# Pairing a minibinder with the strand edge of a UBC domain

An exposed strand edge offers backbone hydrogen bonds, but a binder that pairs with it must also accommodate the surrounding side chains. On this target, a UBC core domain-containing protein from Agaricomycetes, the edge lies beside a helix that mixes hydrophobic, acidic and basic residues. All structures and binding outcomes here are computed, not measured.

Target sequence: MTHWNGTIIGPGQTVHENRIYSLRIDCGETYPDDPPTVRFISRVNLPFVNQSNGVVERSKLNVLVNWTRSESIETLLVSIRREMASFNNRKLPQPPEGSTF

Starting binder, 71 residues: GRFSYEVEAVISPKGGNPNPPGHTVDIEGLDLTKEEDIRKFVAIVRKEYAKLGVPPEYVHNFLYREKPVSQ

Each step edits the incumbent, the best binder so far, and its edits carry forward only if it becomes the new incumbent.

## The paired strand and its surroundings

G15A changes a loop glycine that grazes target Val78 and Arg82, and A43D a helix alanine with no lasting target contact. Does this version bind better than the incumbent?

Prediction: No, they are on par. Neither new residue holds a target contact, which probably explains the tie.

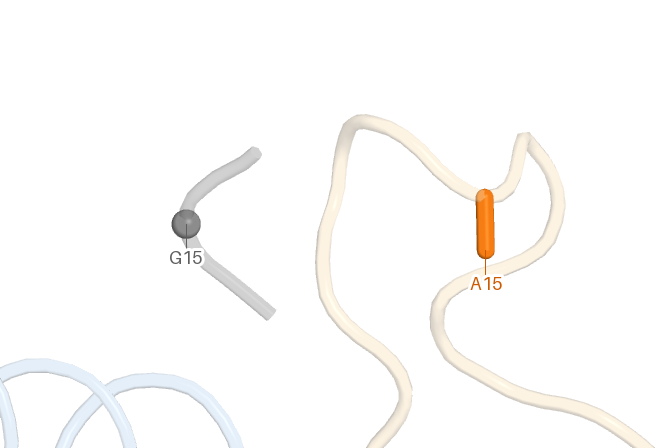
G15A, with the old binder laid onto the new pose, old in gray and new in orange; target residues, blue in other close-ups, are too distant to draw. In every panel, a dashed line is a polar contact in that particular model; the text counts only contacts that most of the models share.

R39Y replaces a helix arginine that touches target Ile20, hydrogen-bonds to the Asn18 backbone and forms a salt bridge with Glu97. N61D replaces a strand asparagine resting on target Leu77. Is there reason to worry about binding?

Prediction: Yes, binding is expected to worsen. Tyr39 trades the salt bridge for a hydrogen bond, and Asp61 lies against target Ile8 and Leu77. Either the lost ion pair or a carboxylate among hydrophobic groups could be responsible.

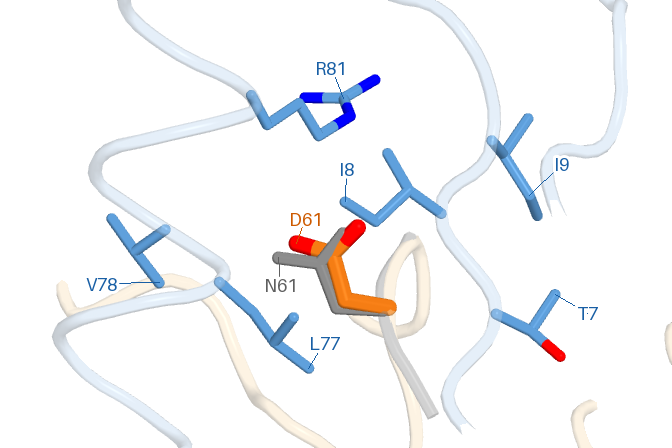
N61D with target Ile8, Leu77 and Arg81.

E8Q changes a strand glutamate near target Glu74, and N61Q lengthens the asparagine on target Leu77. Do they disrupt association?

Prediction: No, modelled association is greatly promoted, and this becomes the incumbent. Gln8 only brushes Glu74, while Gln61 reaches target Ile8, Leu77 and Arg81. Relief of charge repulsion and fuller packing may both contribute.

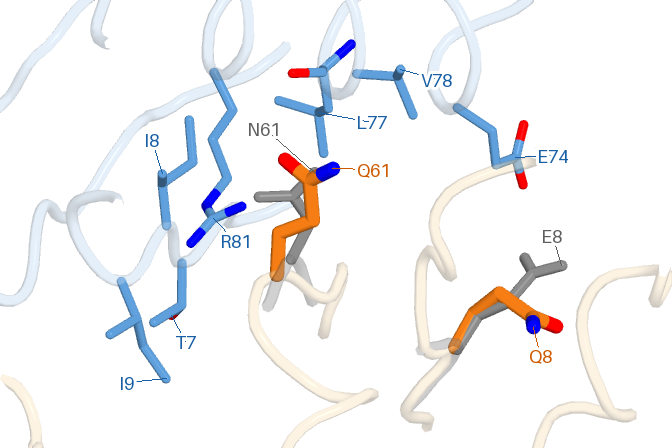
N61Q and E8Q with target Ile8, Glu74, Leu77 and Arg81.

R65L replaces a strand arginine lying against target Trp4. Does it leave binding intact?

Prediction: No, it severely impairs computed binding. Leu65 still meets Trp4, though binder Glu6 no longer does. Arginine's flat, cationic tip may suit the aromatic ring in a way leucine cannot.

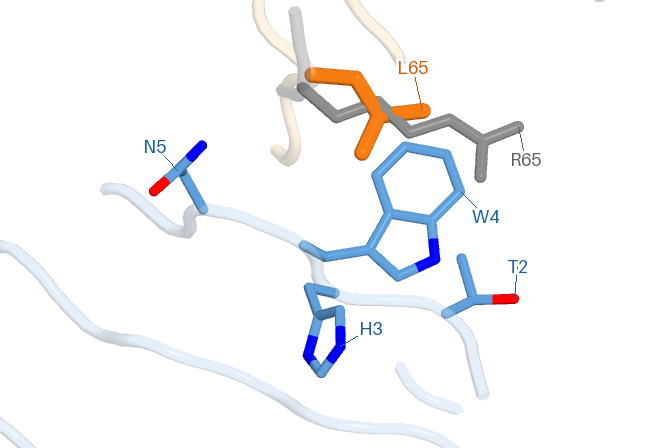
R65L with target Thr2, His3, Trp4 and Asn5.

R65W puts an aromatic ring in place of that same arginine on target Trp4. Should it go into affinity maturation?

Prediction: No, it is expected to undermine binding. Trp65 keeps the Trp4 contact, and binder Glu6 again loses it. A flat ring may partly mimic arginine, but lacks its charge.

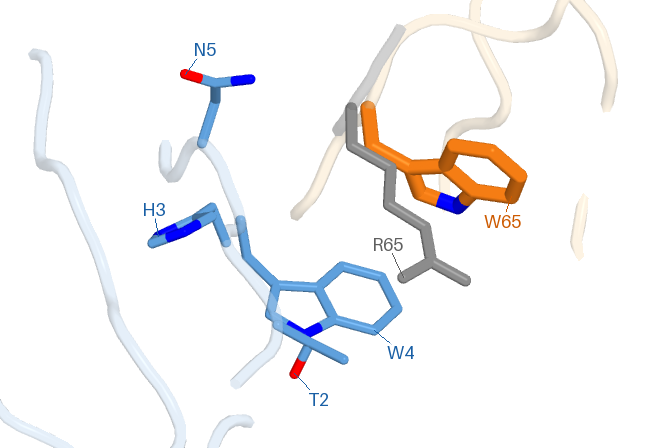
R65W with target Thr2, His3, Trp4 and Asn5.

## The binder helix and the central interface

F41M changes a helix phenylalanine with no lasting target contact. Is this a better binder?

Prediction: Yes, it is modelled as better and becomes the incumbent. Met41 only skims target Thr7, but binder Glu35, Ile38 and Phe62 gain contacts with target Ile20, Thr7 and Ile9, respectively. Flexible methionine may let the helix settle. The binder's Glu6 loses target Trp4 here too, so that loss alone is unlikely to explain the position 65 results.

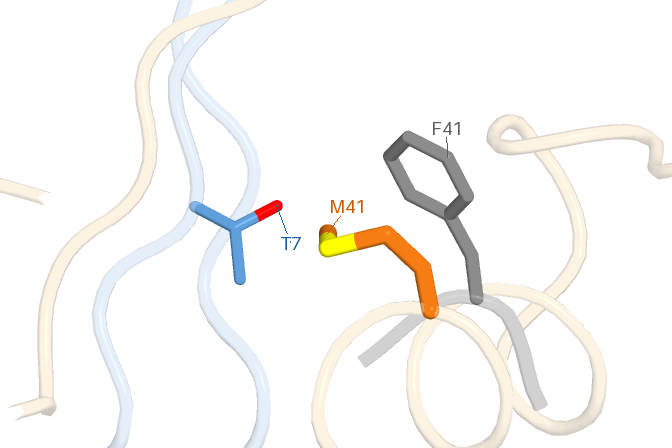
F41M with target Thr7.

I38F changes a helix residue touching target Thr7 and Ile20, F62Y a strand residue on Thr7 and Ile9, and L63K a leucine nestled among Trp4, Ile73 and Leu77. Are these edits cause for concern?

Prediction: Yes, binding is predicted to worsen sharply. Phe38 and Tyr62 keep the same partners, while Lys63 loses target Leu77 and forms a salt bridge with Glu74. Charge in a hydrophobic pocket is a plausible cause, though the edits are not separated.

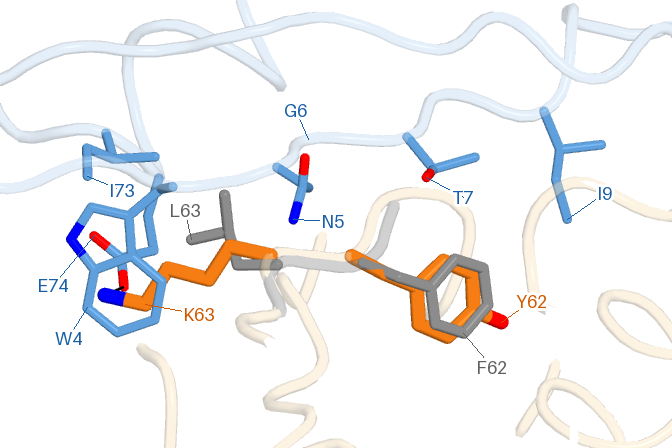
L63K and F62Y with target Trp4, Thr7, Ile9, Ile73 and Glu74.

P21S replaces a loop proline that has no steady partner on the target. Does it disrupt association?

Prediction: No, modelled association is unaffected. Ser21 also stays unengaged. Binder His60 loses its hydrogen bond to target Arg81, suggesting that bond is dispensable.

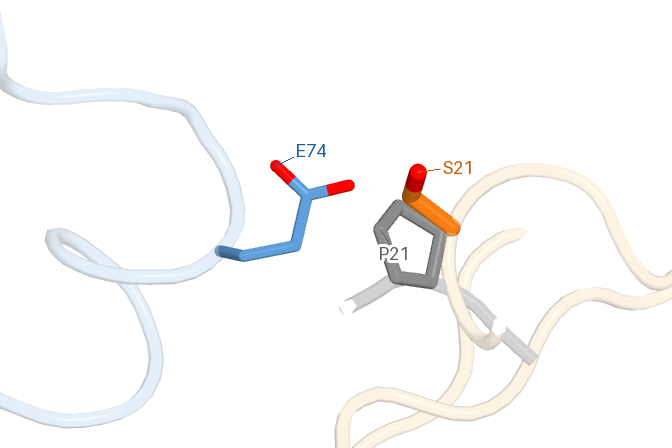
P21S with target Glu74.

I38R changes the isoleucine on target Thr7 and Ile20. H60D changes a loop histidine bonded to target Arg81 and, backbone to backbone, Ile9. Q61M changes the glutamine against target Ile8, Leu77 and Arg81. Is binding left intact?

Prediction: Yes, computed binding is essentially untouched. Arg38 shifts to target Ser22, Asp60 forms a salt bridge with Arg81, and Met61 adds Val78. Gains and losses may cancel, or each may be small.

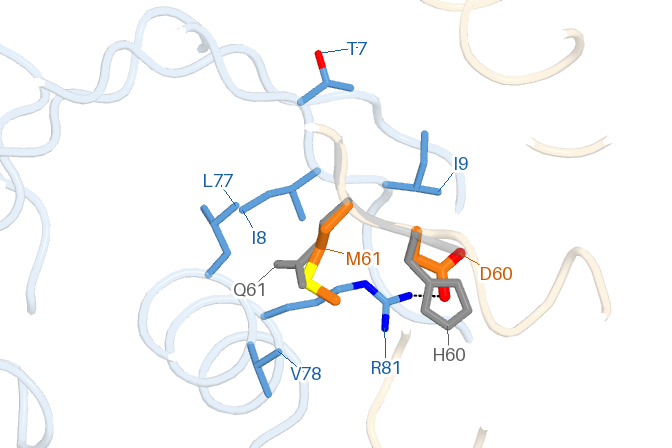
Q61M and H60D with target Ile8, Ile9, Leu77, Val78 and Arg81.

## Along the target helix

S12E changes a loop serine on target Val78, G15P the glycine grazing Val78 and Arg82, and N17I a loop asparagine without a regular target contact. Do they belong in affinity maturation?

Prediction: Yes, they are expected to boost binding, and this becomes the incumbent. Glu12 keeps Val78 and gains a salt bridge with target Arg82. That pairing is a likely contributor, although Pro15 and Ile17, both unengaged, could help by shaping the loop.

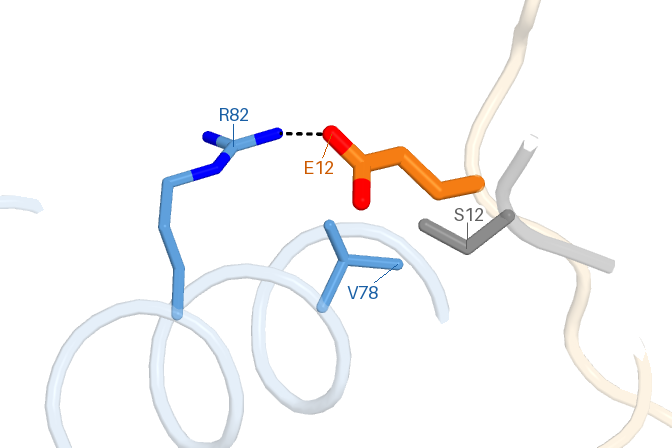
S12E with target Val78 and Arg82.

V10H replaces a loop valine resting against target Glu74. Does this version bind better than the incumbent?

Prediction: No, it is modelled as a poorer binder. His10 touches target Ile73 and Glu74, but binder Gln8 loses a hydrogen bond to Glu74 and binder Glu12 leaves Val78. The larger ring may displace its neighbours.

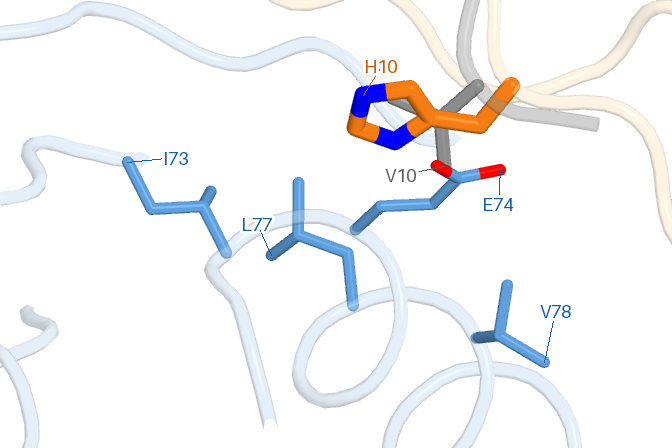
V10H with target Ile73, Glu74, Leu77 and Val78.

H60W replaces the histidine on target Ile9 and Arg81, and L63S the leucine among target Trp4, Ile73, Glu74 and Leu77. Should a designer be worried?

Prediction: Yes, binding is expected to worsen. Trp60 keeps both partners but loses the Arg81 hydrogen bond, and Ser63 scarcely reaches the pocket. Together with the L63K variant, this suggests a need for hydrophobic bulk at position 63.

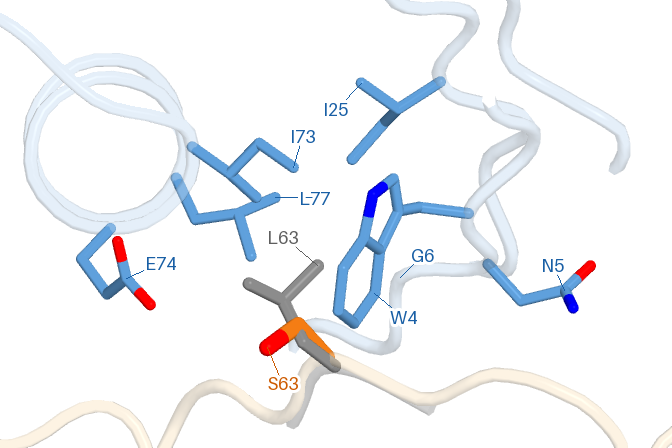
L63S with target Trp4, Ile73, Glu74 and Leu77.

Q8I replaces the glutamine hydrogen-bonded to target Glu74, H60N the histidine on Ile9 and Arg81, and P68E a loop proline with no lasting target contact. Do they disrupt association?

Prediction: No, computed association is about the same. Ile8 meets target Trp4, and Asn60 keeps the backbone bond to Ile9. The lost side-chain hydrogen bonds appear minor or replaceable.

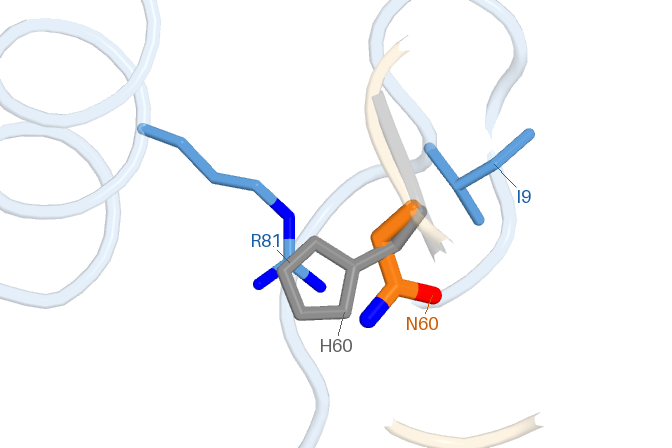
H60N with target Ile9 and Arg81.

E12L changes the glutamate on target Val78 and Arg82, G22E an unengaged loop glycine, and I38L the isoleucine on target Thr7 and Ile20. Does binding stay intact?

Prediction: No, modelled binding is impaired. Leu12 touches target Thr75 and Val78 but cannot form the salt bridge, and Leu38 loses Thr7. Either loss could matter, as could replacing the flexible glycine.

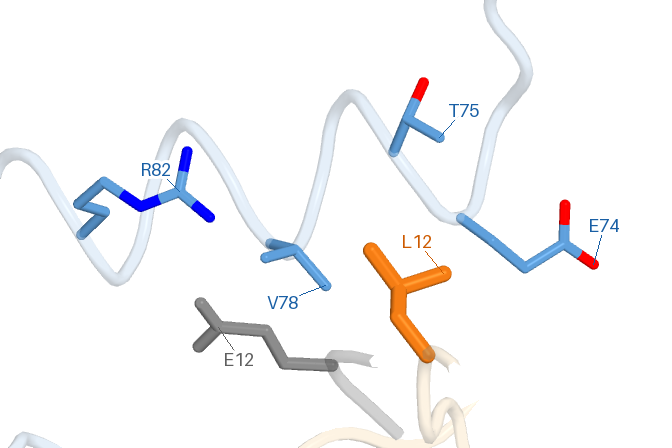
E12L with target Thr75, Val78 and Arg82.

E12R reverses the charge paired with target Arg82, R39M replaces the arginine on target Asn18, Ile20 and Glu97, and H60E the histidine on Ile9 and Arg81. Should they go into affinity maturation?

Prediction: They are optional, as computed binding seems unaffected, and the incumbent stays. Arg12 sits near the like-charged target Arg81, Met39 retains only Ile20, and Glu60 forms a salt bridge with Arg81. The new pairing may offset those lost.

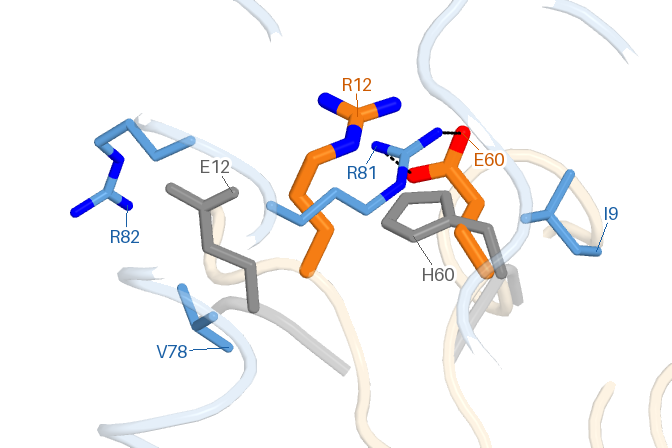
H60E and E12R with target Ile9, Val78, Arg81 and Arg82.

Q61R replaces the glutamine against target Ile8, Leu77 and Arg81. Is this a better binder?

Prediction: No, the two are modelled as on par. Arg61 exchanges target Ile8 for Val78 and brings its charge close to Arg81. Packing by its long side chain may balance the repulsion.

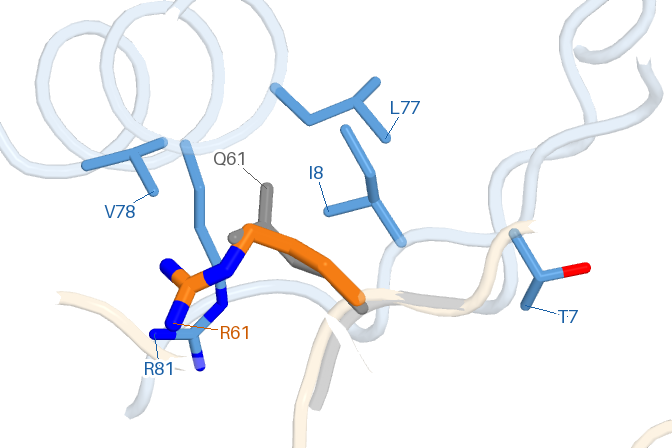
Q61R with target Ile8, Leu77, Val78 and Arg81.

## The whole interface

The best design carries E8Q, S12E, G15P, N17I, F41M and N61Q. Its interface is modelled with confidence, and it is predicted to bind far better than the start.

Final binder: GRFSYEVQAVIEPKPGIPNPPGHTVDIEGLDLTKEEDIRKMVAIVRKEYAKLGVPPEYVHQFLYREKPVSQ

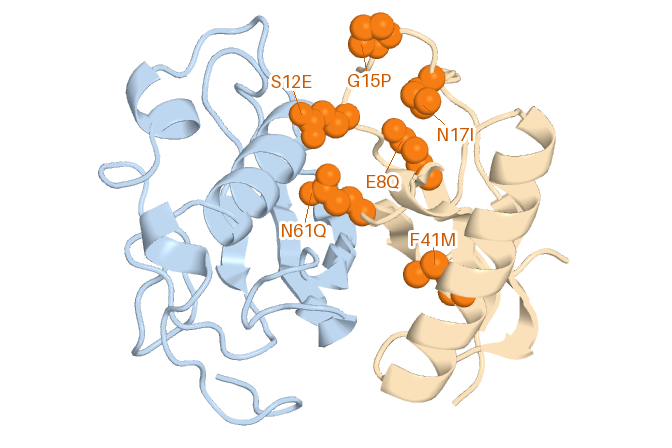
The final complex, with the target pale blue, the binder pale orange and side chains that differ from the start as orange spheres.

The predictions favor a binder whose residues 60, 62 and 64 pair through their backbones with target Ile9, Thr7 and Asn5. Along that stretch, they favor arginine at 65 against target Trp4, leucine at 63 in the hydrophobic pocket, and a long side chain such as glutamine at 61. Binder position 60 appears to tolerate several polar residues.

Around this core, they favor a neutral residue at binder position 8 and compact valine at 10 near target Glu74, glutamate at 12 facing target Arg82, and methionine at 41. Binder Ile38 and Arg39 cover target Ile20, though each is replaceable in some combinations.

The clearest things to avoid are leucine or tryptophan at binder position 65 and histidine at 10. Less certainly, because the evidence comes from combined edits, the predictions also disfavor polar residues at 63, acids at 8 or 61, and giving up a salt bridge without compensation.